Student: The target is a bacterial putative redox protein: MDHPEPGTVVVTASGDGTYTQQVTTATHTLLVDEPVAVGGADAGPNPYELLLASLGSCTAITLRMYADRKGIPLTRATIRLRHDRIHAEDCARCETERGLLSRITREIELEGDLDDEQRAKLMLIADKCPVHRTLSSEIAIETRGIGRFQGGPGGEAPGPRRSLG

The starting minibinder is: GELGGLSSEEARKLFEKLLKKAKKNPEFRKLYEELKEEFEKEGDGLSEEDIADLAAIHYLMEFHPPEEFYQ

Computed backbone of the complex, before any changes:
Amino acid sequence: MDHPEPGTVVVTASGDGTYTQQVTTATHTLLVDEPVAVGGADAGPNPYELLLASLGSCTAITLRMYADRKGIPLTRATIRLRHDRIHAEDCARCETERGLLSRITREIELEGDLDDEQRAKLMLIADKCPVHRTLSSEIAIETRGIGRFQGGPGGEAPGPRRSLG
Amino acid sequence: GELGGLSSEEARKLFEKLLKKAKKNPEFRKLYEELKEEFEKEGDGLSEEDIADLAAIHYLMEFHPPEEFYQ
């Protein structure tokens, strides 16, 4: 199977399980699935677990990079994440005034010979990781089909996407 | 593991090199100004150096700089 160019992620059925998906990046592959309880093969984490893993790994990598940059003796950061729903009125810092919101909770364990000031700084930096910023900002999700079934000659193909850089 | 990546000291030195190069890039400077405005509104007391370090982290992880940047 050909790998996409850097920055593109391809998801397609693996062919082995009803819901099992093969996720391919430029240099890696992984499986995503659903649990057995809902008819999946449990061959990989489910989509929401990947969402949490994306945030958690970004948090940990940001902490690692910052600590190395500043000479802070962080030896390991362990991030435990959960997703649940809360009522909007219970979130004083949210713009939504009513209804249910998704909430992601991060519990961070910092290991190392760290003083209180270093710990406080690292906890502050954890809120500043790139994925955190993306998830807490407006996201434009655009959907289009490729190769319209009735289009024939003259149909529009999707254009390539470019990364910022 | 370590066989598949840089040591912490090697990674720190590479980060410093990339940050110096990024500071000369106009797209990075625009990202830095955006983050500075956002983080100052949050009132967290981040230094300008912290914001520059975070901007470099954002630039490298989110935006996939072109290959020329790493040369």

Tutor: Every structure and binding outcome here is a prediction, with no measured affinities behind it.

Student: The first variant changes the binder's Ala11 to Arg, in helix 1, where alanine has no steady contact with the target. Is predicted binding up, down or flat?

Tutor: Up. Arg11 forms a salt bridge with the target's Asp68, which probably outweighs sitting near its like-charged Arg64. The binder's His64 also gains contact with target Gly7, while its Arg12 and Met61 each lose a contact. This variant becomes the current lead.

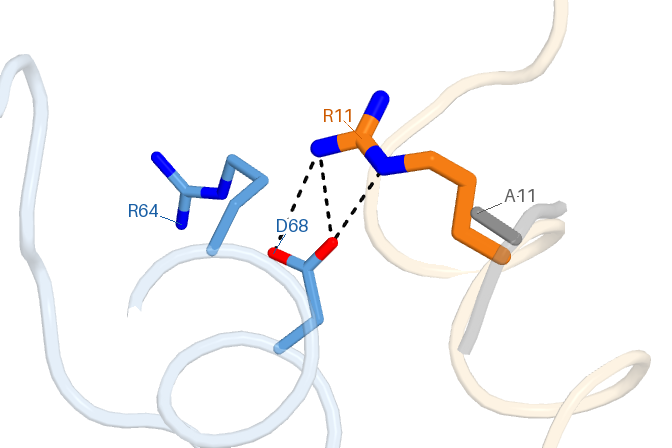
Binder Ala11 to Arg beside target Arg64 and Asp68, with the old side chain gray, the new one orange and target residues blue. Dashes in these pictures mark polar contacts in a single prediction; some don't hold up in repeat predictions, and the text doesn't count them.

Student: Next come Phe39 to Trp in helix 2, Leu46 to Gln in the following loop, and Asp50 to Gln in helix 3. Phe39 rests on the target's Lys128 and Leu46 on its Leu124, while Asp50 hydrogen-bonds to its Tyr66 and pairs with Lys70 and Lys121. Does this reduce predicted affinity?

Tutor: Yes, greatly. Trp39 still meets Lys128, but both glutamines only graze the target. Losing an acid between two lysines is a plausible cause, though the changes aren't separated.

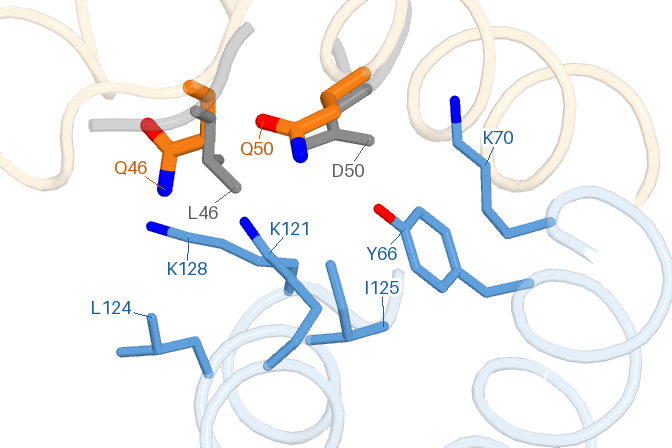
Binder Asp50 to Gln and Leu46 to Gln, with target Tyr66, Lys70, Lys121, Leu124 and Lys128.

Student: In helix 1, Arg12 sits near the target's like-charged Arg69. What is the computed verdict on Arg12 to Lys?

Tutor: Neutral. Lys12 lies against the target's Asp68 and Arg69 but keeps the positive charge, so probably little changes. The current lead keeps Arg12.

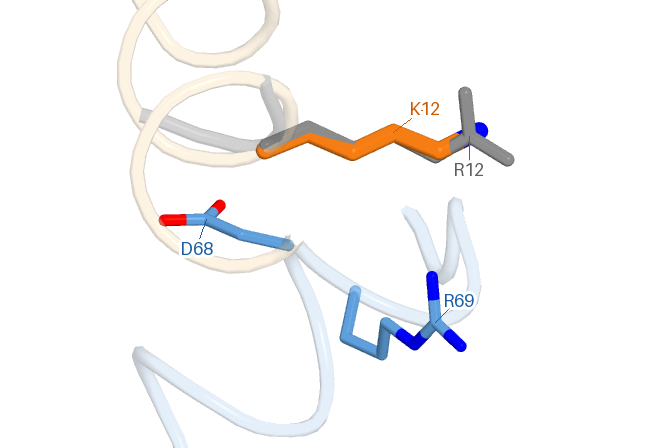
Binder Arg12 to Lys, with target Asp68 and Arg69.

Student: Now Leu31 to Phe and Leu35 to Val in helix 2, with Glu62 to Val in helix 3. Leu35 leans on the target's Arg133, the other two skim it, and Glu62 also skims Thr134. Which way does modelled binding go?

Tutor: Down. Val62 gains the target's Pro130, but Phe31 and Val35 hardly reach Arg133, and the binder's Glu34 loses its salt bridge there. A looser hold on that arginine may be the cost.

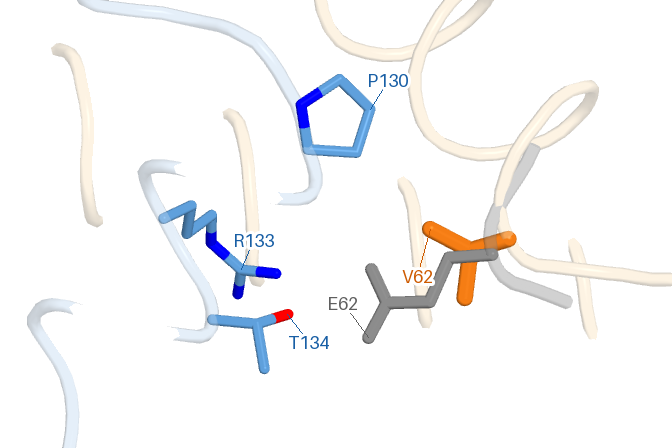
Binder Glu62 to Val, with target Pro130, Arg133 and Thr134.

Student: Phe15, in helix 1, lies against the target's Arg69. Does Phe15 to Gly lower the expected affinity?

Tutor: Yes, it does. Gly15 makes a backbone hydrogen bond to Arg69, but the ring is gone, as is the salt bridge from the binder's Glu49 to that arginine. The ring probably helps position Arg69, and glycine also tends to destabilize helices.

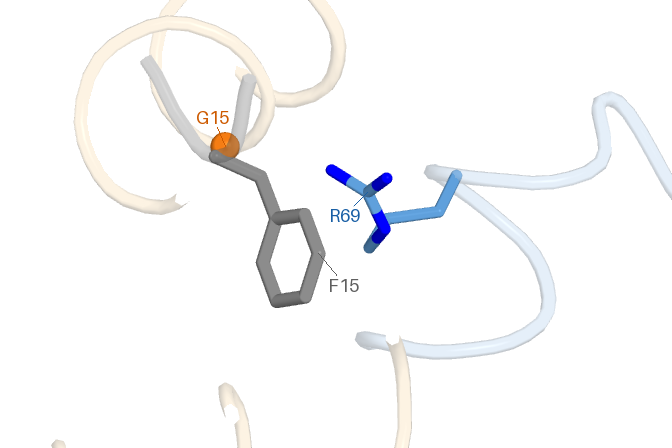
Binder Phe15 to Gly, with target Arg69.

Student: Glu49, in helix 3, forms salt bridges with the target's Arg69 and Lys70. What is the predicted verdict on Glu49 to Asp?

Tutor: Neutral. The shorter Asp49 only brushes Lys70 in this model, so those bridges seem dispensable. The current lead is unchanged.

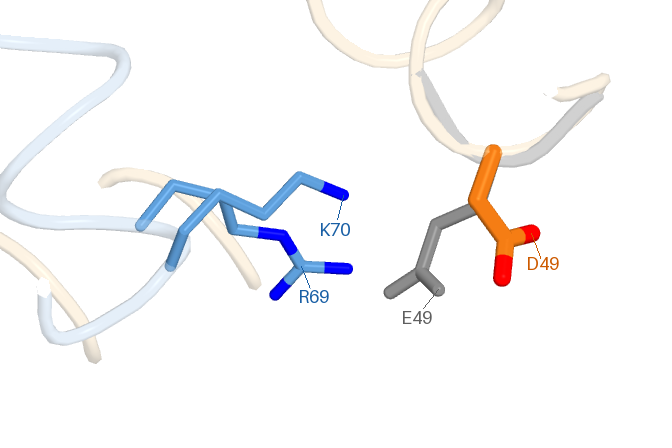
Binder Glu49 to Asp, with target Arg69 and Lys70.

Student: And Glu49 to Ser, removing the charge that pairs with those two residues: is computed binding up, down or flat?

Tutor: Flat. Ser49 hydrogen-bonds to the target's Lys70. The binder's Asp50 and Asp53 may already supply enough negative charge nearby. Glu49 stays for now.

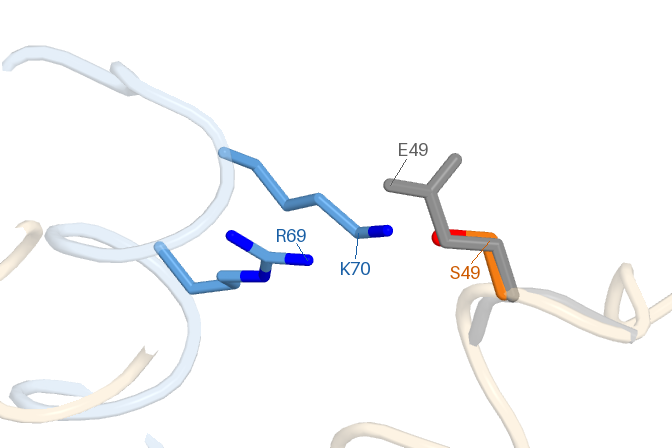
Binder Glu49 to Ser, with target Arg69 and Lys70.

Student: Take Leu35 to Phe, Asp53 to Glu and Leu54 to Ile. Leu35 touches the target's Arg133. In helix 3, Asp53 bridges to its Arg69 and Lys70, and Leu54 nestles against its Ile125 and Lys128. Does predicted affinity fall?

Tutor: Yes, sharply. Phe35 and Ile54 keep the same partners, while Glu53 lies against the target's Tyr66 and Arg69 without either salt bridge. The longer acid or the reshaped hydrophobic side chains may fit poorly, but none can be singled out.

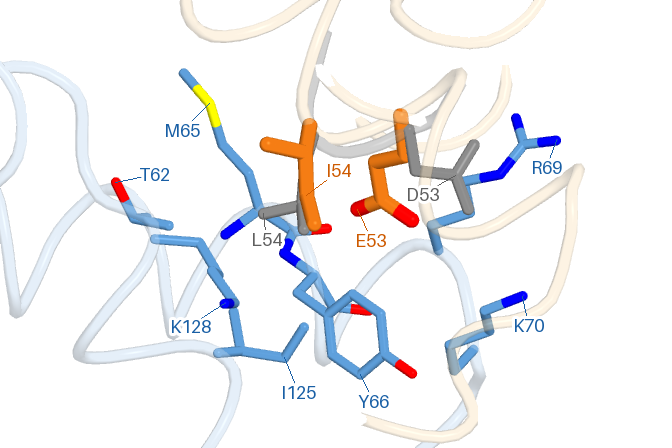
Binder Asp53 to Glu and Leu54 to Ile, with target Tyr66, Arg69, Lys70, Ile125 and Lys128.

Student: In helix 2, Leu31 skims the target's Arg133, Phe39 rests on its Lys128, and Glu42 pairs with that lysine. What is the modelled verdict on Leu31 to Met, Phe39 to Ile and Glu42 to Pro?

Tutor: Detrimental. Met31 and Ile39 keep similar contacts, but Pro42 has no lasting one, and the binder's Asp44 slips off target Leu124. Proline removes a salt bridge and may distort the helix, making it a reasonable suspect.

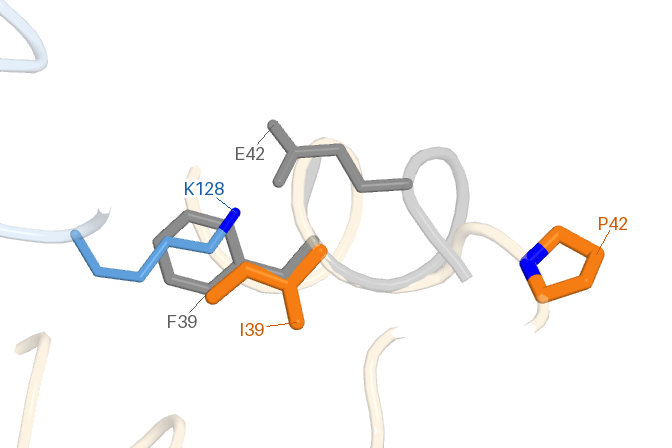
Binder Phe39 to Ile and Glu42 to Pro, with target Lys128.

Student: Next are Glu16 to Trp in helix 1, with Glu49 to Phe and His58 to Tyr in helix 3. Both glutamates bridge to the target's Arg69, and Glu49 also to Lys70. His58 hydrogen-bonds to the backbone of its Lys128 and touches Pro130 and Arg133. Where does expected binding go?

Tutor: Down. Tyr58 keeps the hydrogen bond and adds contact with target Cys129, but Trp16 finds no steady partner and Phe49 just grazes Lys70. Replacing two acids with aromatics beside a basic patch may outweigh anything tyrosine offers.

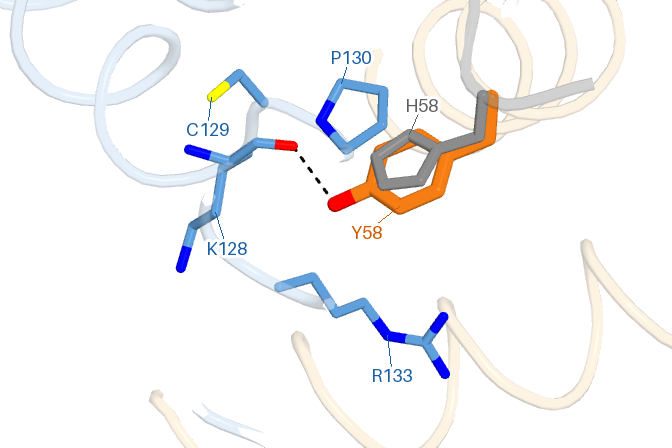
Binder His58 to Tyr, with target Lys128, Cys129, Pro130 and Arg133.

Student: Now Leu19 to Tyr, His58 to Leu and Glu62 to Asp. Leu19, in helix 1, brushes the target's Arg69, His58 has its bond to the Lys128 backbone, and Glu62 brushes Arg133 and Thr134. Is computed affinity reduced?

Tutor: Yes, by a lot. Tyr19 remains marginal, Asp62 loses touch, and Leu58 holds only the target's Pro130. Leucine's side chain cannot hydrogen-bond, which may leave that target backbone without a partner, though the other changes could contribute.

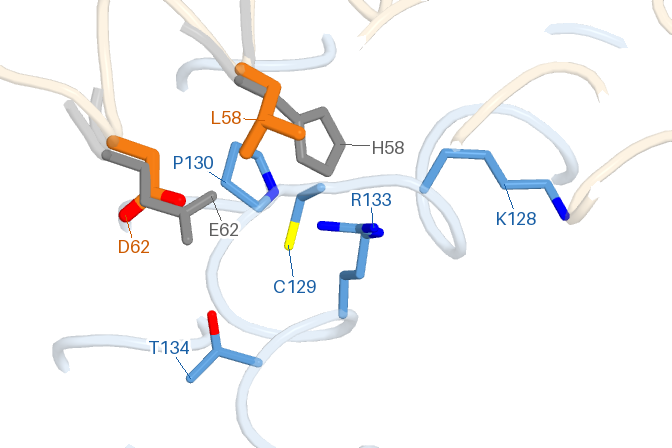
Binder His58 to Leu and Glu62 to Asp, with target Lys128, Pro130, Arg133 and Thr134.

Student: What is the predicted verdict on Phe39 to Leu alone, replacing the ring that rests on the target's Lys128?

Tutor: Neutral. Leu39 lies on the same lysine, suggesting that its hydrocarbon stem needs no aromatic partner. The current lead keeps Phe39.

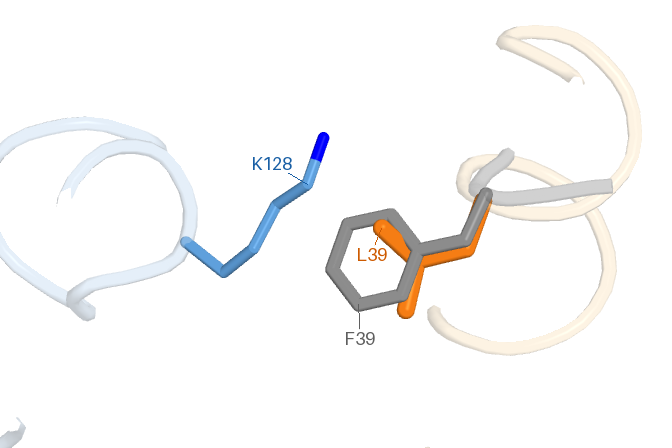
Binder Phe39 to Leu, with target Lys128.

Student: Consider Phe15 to Trp, Asp53 to Met and Met61 to Pro. Phe15 and Asp53 both engage the target's Arg69, and Asp53 also its Lys70. Met61, in helix 3, sits against its Ile61, Met65 and Pro130. Up, down or flat in the model?

Tutor: Far down. The binder cannot be placed reliably, so there are no new contacts to interpret. Proline could disrupt helix 3 and strip away hydrophobic contact, but that is only a guess.

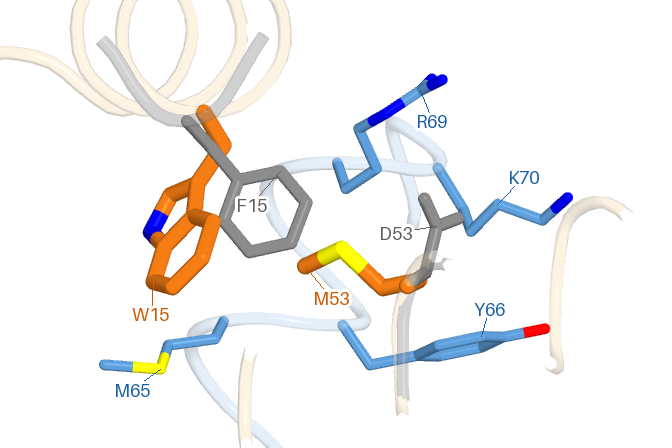
Binder Asp53 to Met and Phe15 to Trp, with target Met65, Tyr66, Arg69 and Lys70.

Student: Does Phe39 to Ile on its own, again at the contact with target Lys128, reduce predicted affinity?

Tutor: No, it leaves it about as is, although Ile39 scarcely reaches the lysine. The change isn't kept, but it suggests that the earlier loss with Met31 and Pro42 wasn't due to isoleucine alone.

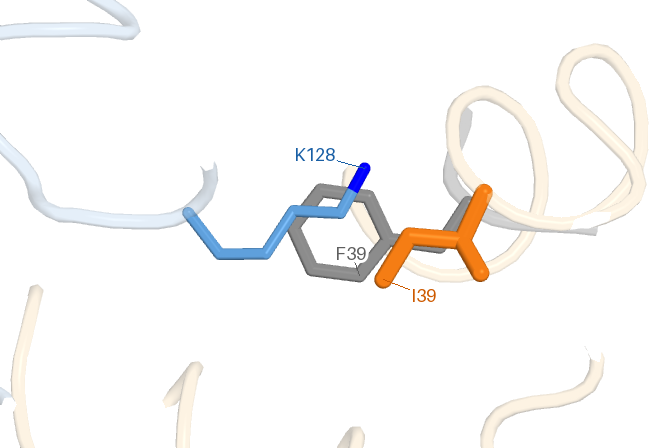
Binder Phe39 to Ile, with target Lys128.

Student: Glu16 pairs with the target's Arg69. What is the computed verdict on Glu16 to Ser?

Tutor: Neutral. Ser16 hydrogen-bonds to Arg69, which apparently serves about as well as the salt bridge. The current lead retains Glu16.

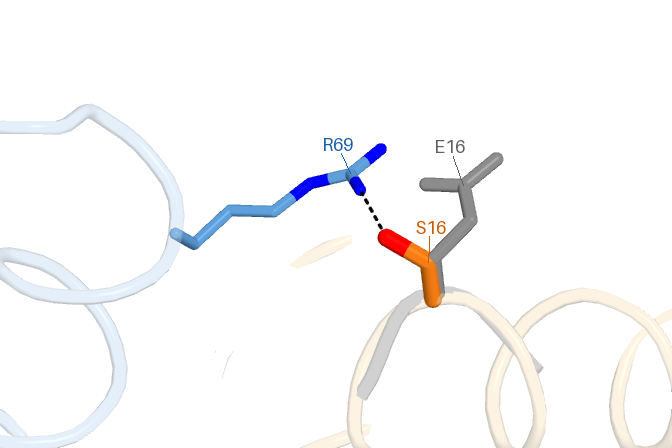
Binder Glu16 to Ser, with target Arg69.

Student: Next, Glu16 to Arg, Glu38 to Ser and Ile57 to Asn. Glu16 bridges to the target's Arg69 and Glu38, in helix 2, to its Arg133. Ile57, in helix 3, fits against its Thr62, Met65 and Pro130. Does expected binding rise, fall or hold?

Tutor: It falls. Arg16 hardly meets the like-charged Arg69, and Ser38 hydrogen-bonds to Arg133. Asn57 bonds to Thr62 and still touches Met65, but loses Pro130. The binder's Glu34 and Asp53 each lose a salt bridge too. Weaker charge pairing and a polar group on a largely hydrophobic patch could both matter.

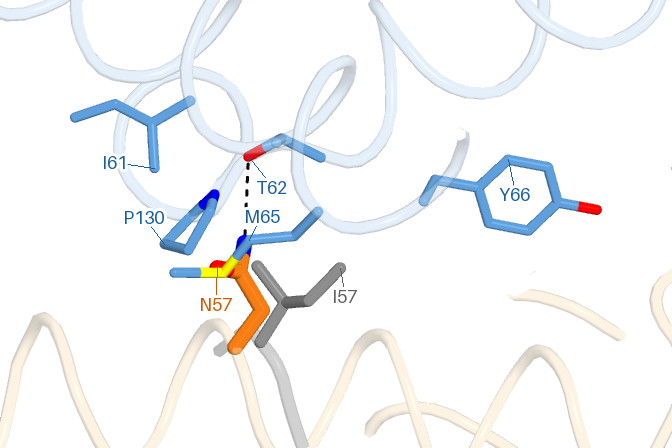
Binder Ile57 to Asn, with target Ile61, Thr62, Met65, Tyr66 and Pro130.

Student: How about Glu2 to Asn, Glu49 to Asp and Asp53 to Thr? Glu2, in the opening loop, has no steady contact, while the other two each pair with the target's Arg69 and Lys70. Does this reduce modelled affinity?

Tutor: No, it raises it, and this variant becomes the current lead. Asn2 stays out of contact, and Asp49 makes both salt bridges here. Thr53 sits against the target's Tyr66 and Arg69 and hydrogen-bonds to the arginine. Since Asp49 alone was neutral, threonine's compact fit is an appealing explanation, but it is never tested alone.

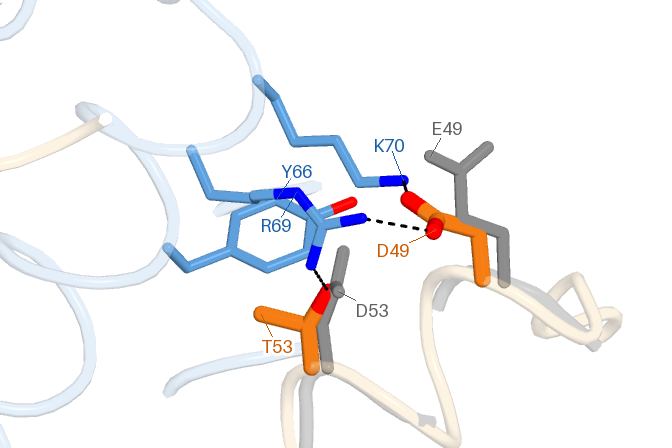
Binder Asp53 to Thr and Glu49 to Asp, with target Tyr66, Arg69 and Lys70.

Student: From that lead, take Phe39 to Asn, Leu54 to Gln and His58 to Leu. All three touch the target's Lys128, with Leu54 also on its Ile125 and His58 bonded to the lysine's backbone. What is the predicted verdict?

Tutor: Detrimental. Asn39 makes no steady contact, Gln54 keeps Lys128 but loses Ile125, and Leu58 touches the target's Pro130 and Arg133 without the hydrogen bond. The combination probably weakens both the hydrophobic and polar hold around Lys128.

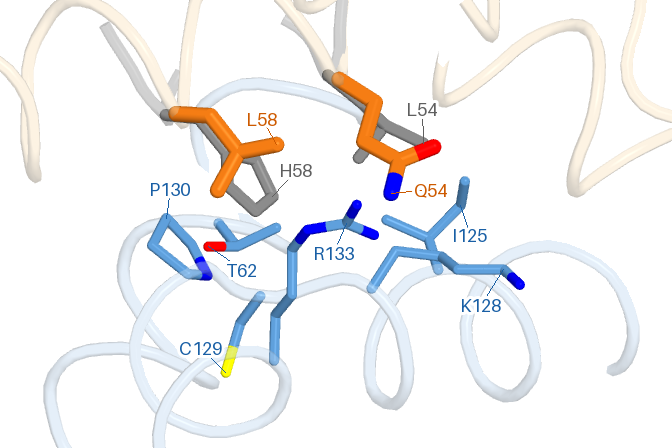
Binder His58 to Leu and Leu54 to Gln, with target Ile125, Lys128, Pro130 and Arg133.

Student: Now Arg11 to Ala, Asp49 to Glu and His64 to Tyr. Arg11 pairs with the target's Asp68, and Asp49 with its Arg69 and Lys70. His64, in the loop after helix 3, touches its Gly7. Is computed binding up, down or flat?

Tutor: Steeply down. Ala11 loses the salt bridge, Glu49 keeps both of its own, and Tyr64 touches the target's Pro6 and Gly7. The binder's Met61 trades target Met65 for Cys58. Undoing the helpful Arg11 probably contributes, but the contacts don't clearly explain so large a drop.

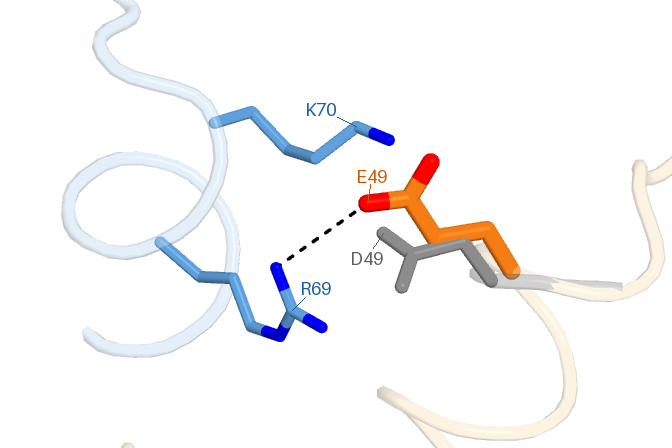
Binder Asp49 to Glu, with target Arg69 and Lys70.

Student: Which design comes out best overall?

Tutor: The current lead, carrying Glu2 to Asn, Ala11 to Arg, Glu49 to Asp and Asp53 to Thr. It is predicted to bind far better than the start, with a confidently modelled interface. Its sequence is: GNLGGLSSEERRKLFEKLLKKAKKNPEFRKLYEELKEEFEKEGDGLSEDDIATLAAIHYLMEFHPPEEFYQ

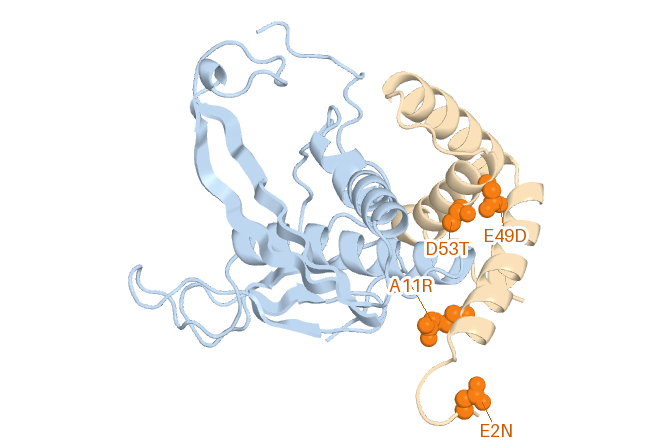
The final complex, with the target pale blue, the binder pale orange and side chains that differ from the start as orange spheres.

Student: So what does this target want from a binder?

Tutor: The predictions favor hydrophobic contact from helix 3, surrounded by charged and polar partners. The binder's Leu54, Ile57 and Met61 cover the target's Ile125, Met65, Pro130 and Ile61, while His58 hydrogen-bonds to the backbone of its Lys128. Binder acids at 34, 38, 42, 44 and 50 meet the target's Arg133, Lys128, Lys70 and Lys121, and compact Thr53 fits against its Tyr66 and Arg69. Evidence for these comes from contacts and combined changes.

Single changes give firmer support for arginine at binder position 11, opposite target Asp68, and for keeping Phe15 against target Arg69. There is latitude for lysine at 12, serine at 16, aspartate or serine at 49, and leucine or isoleucine at 39. The predictions argue against glycine at 15 and, less directly, against prolines in the helices, polar replacements at 54 and 57, leucine at 58, and removing the acid at 50.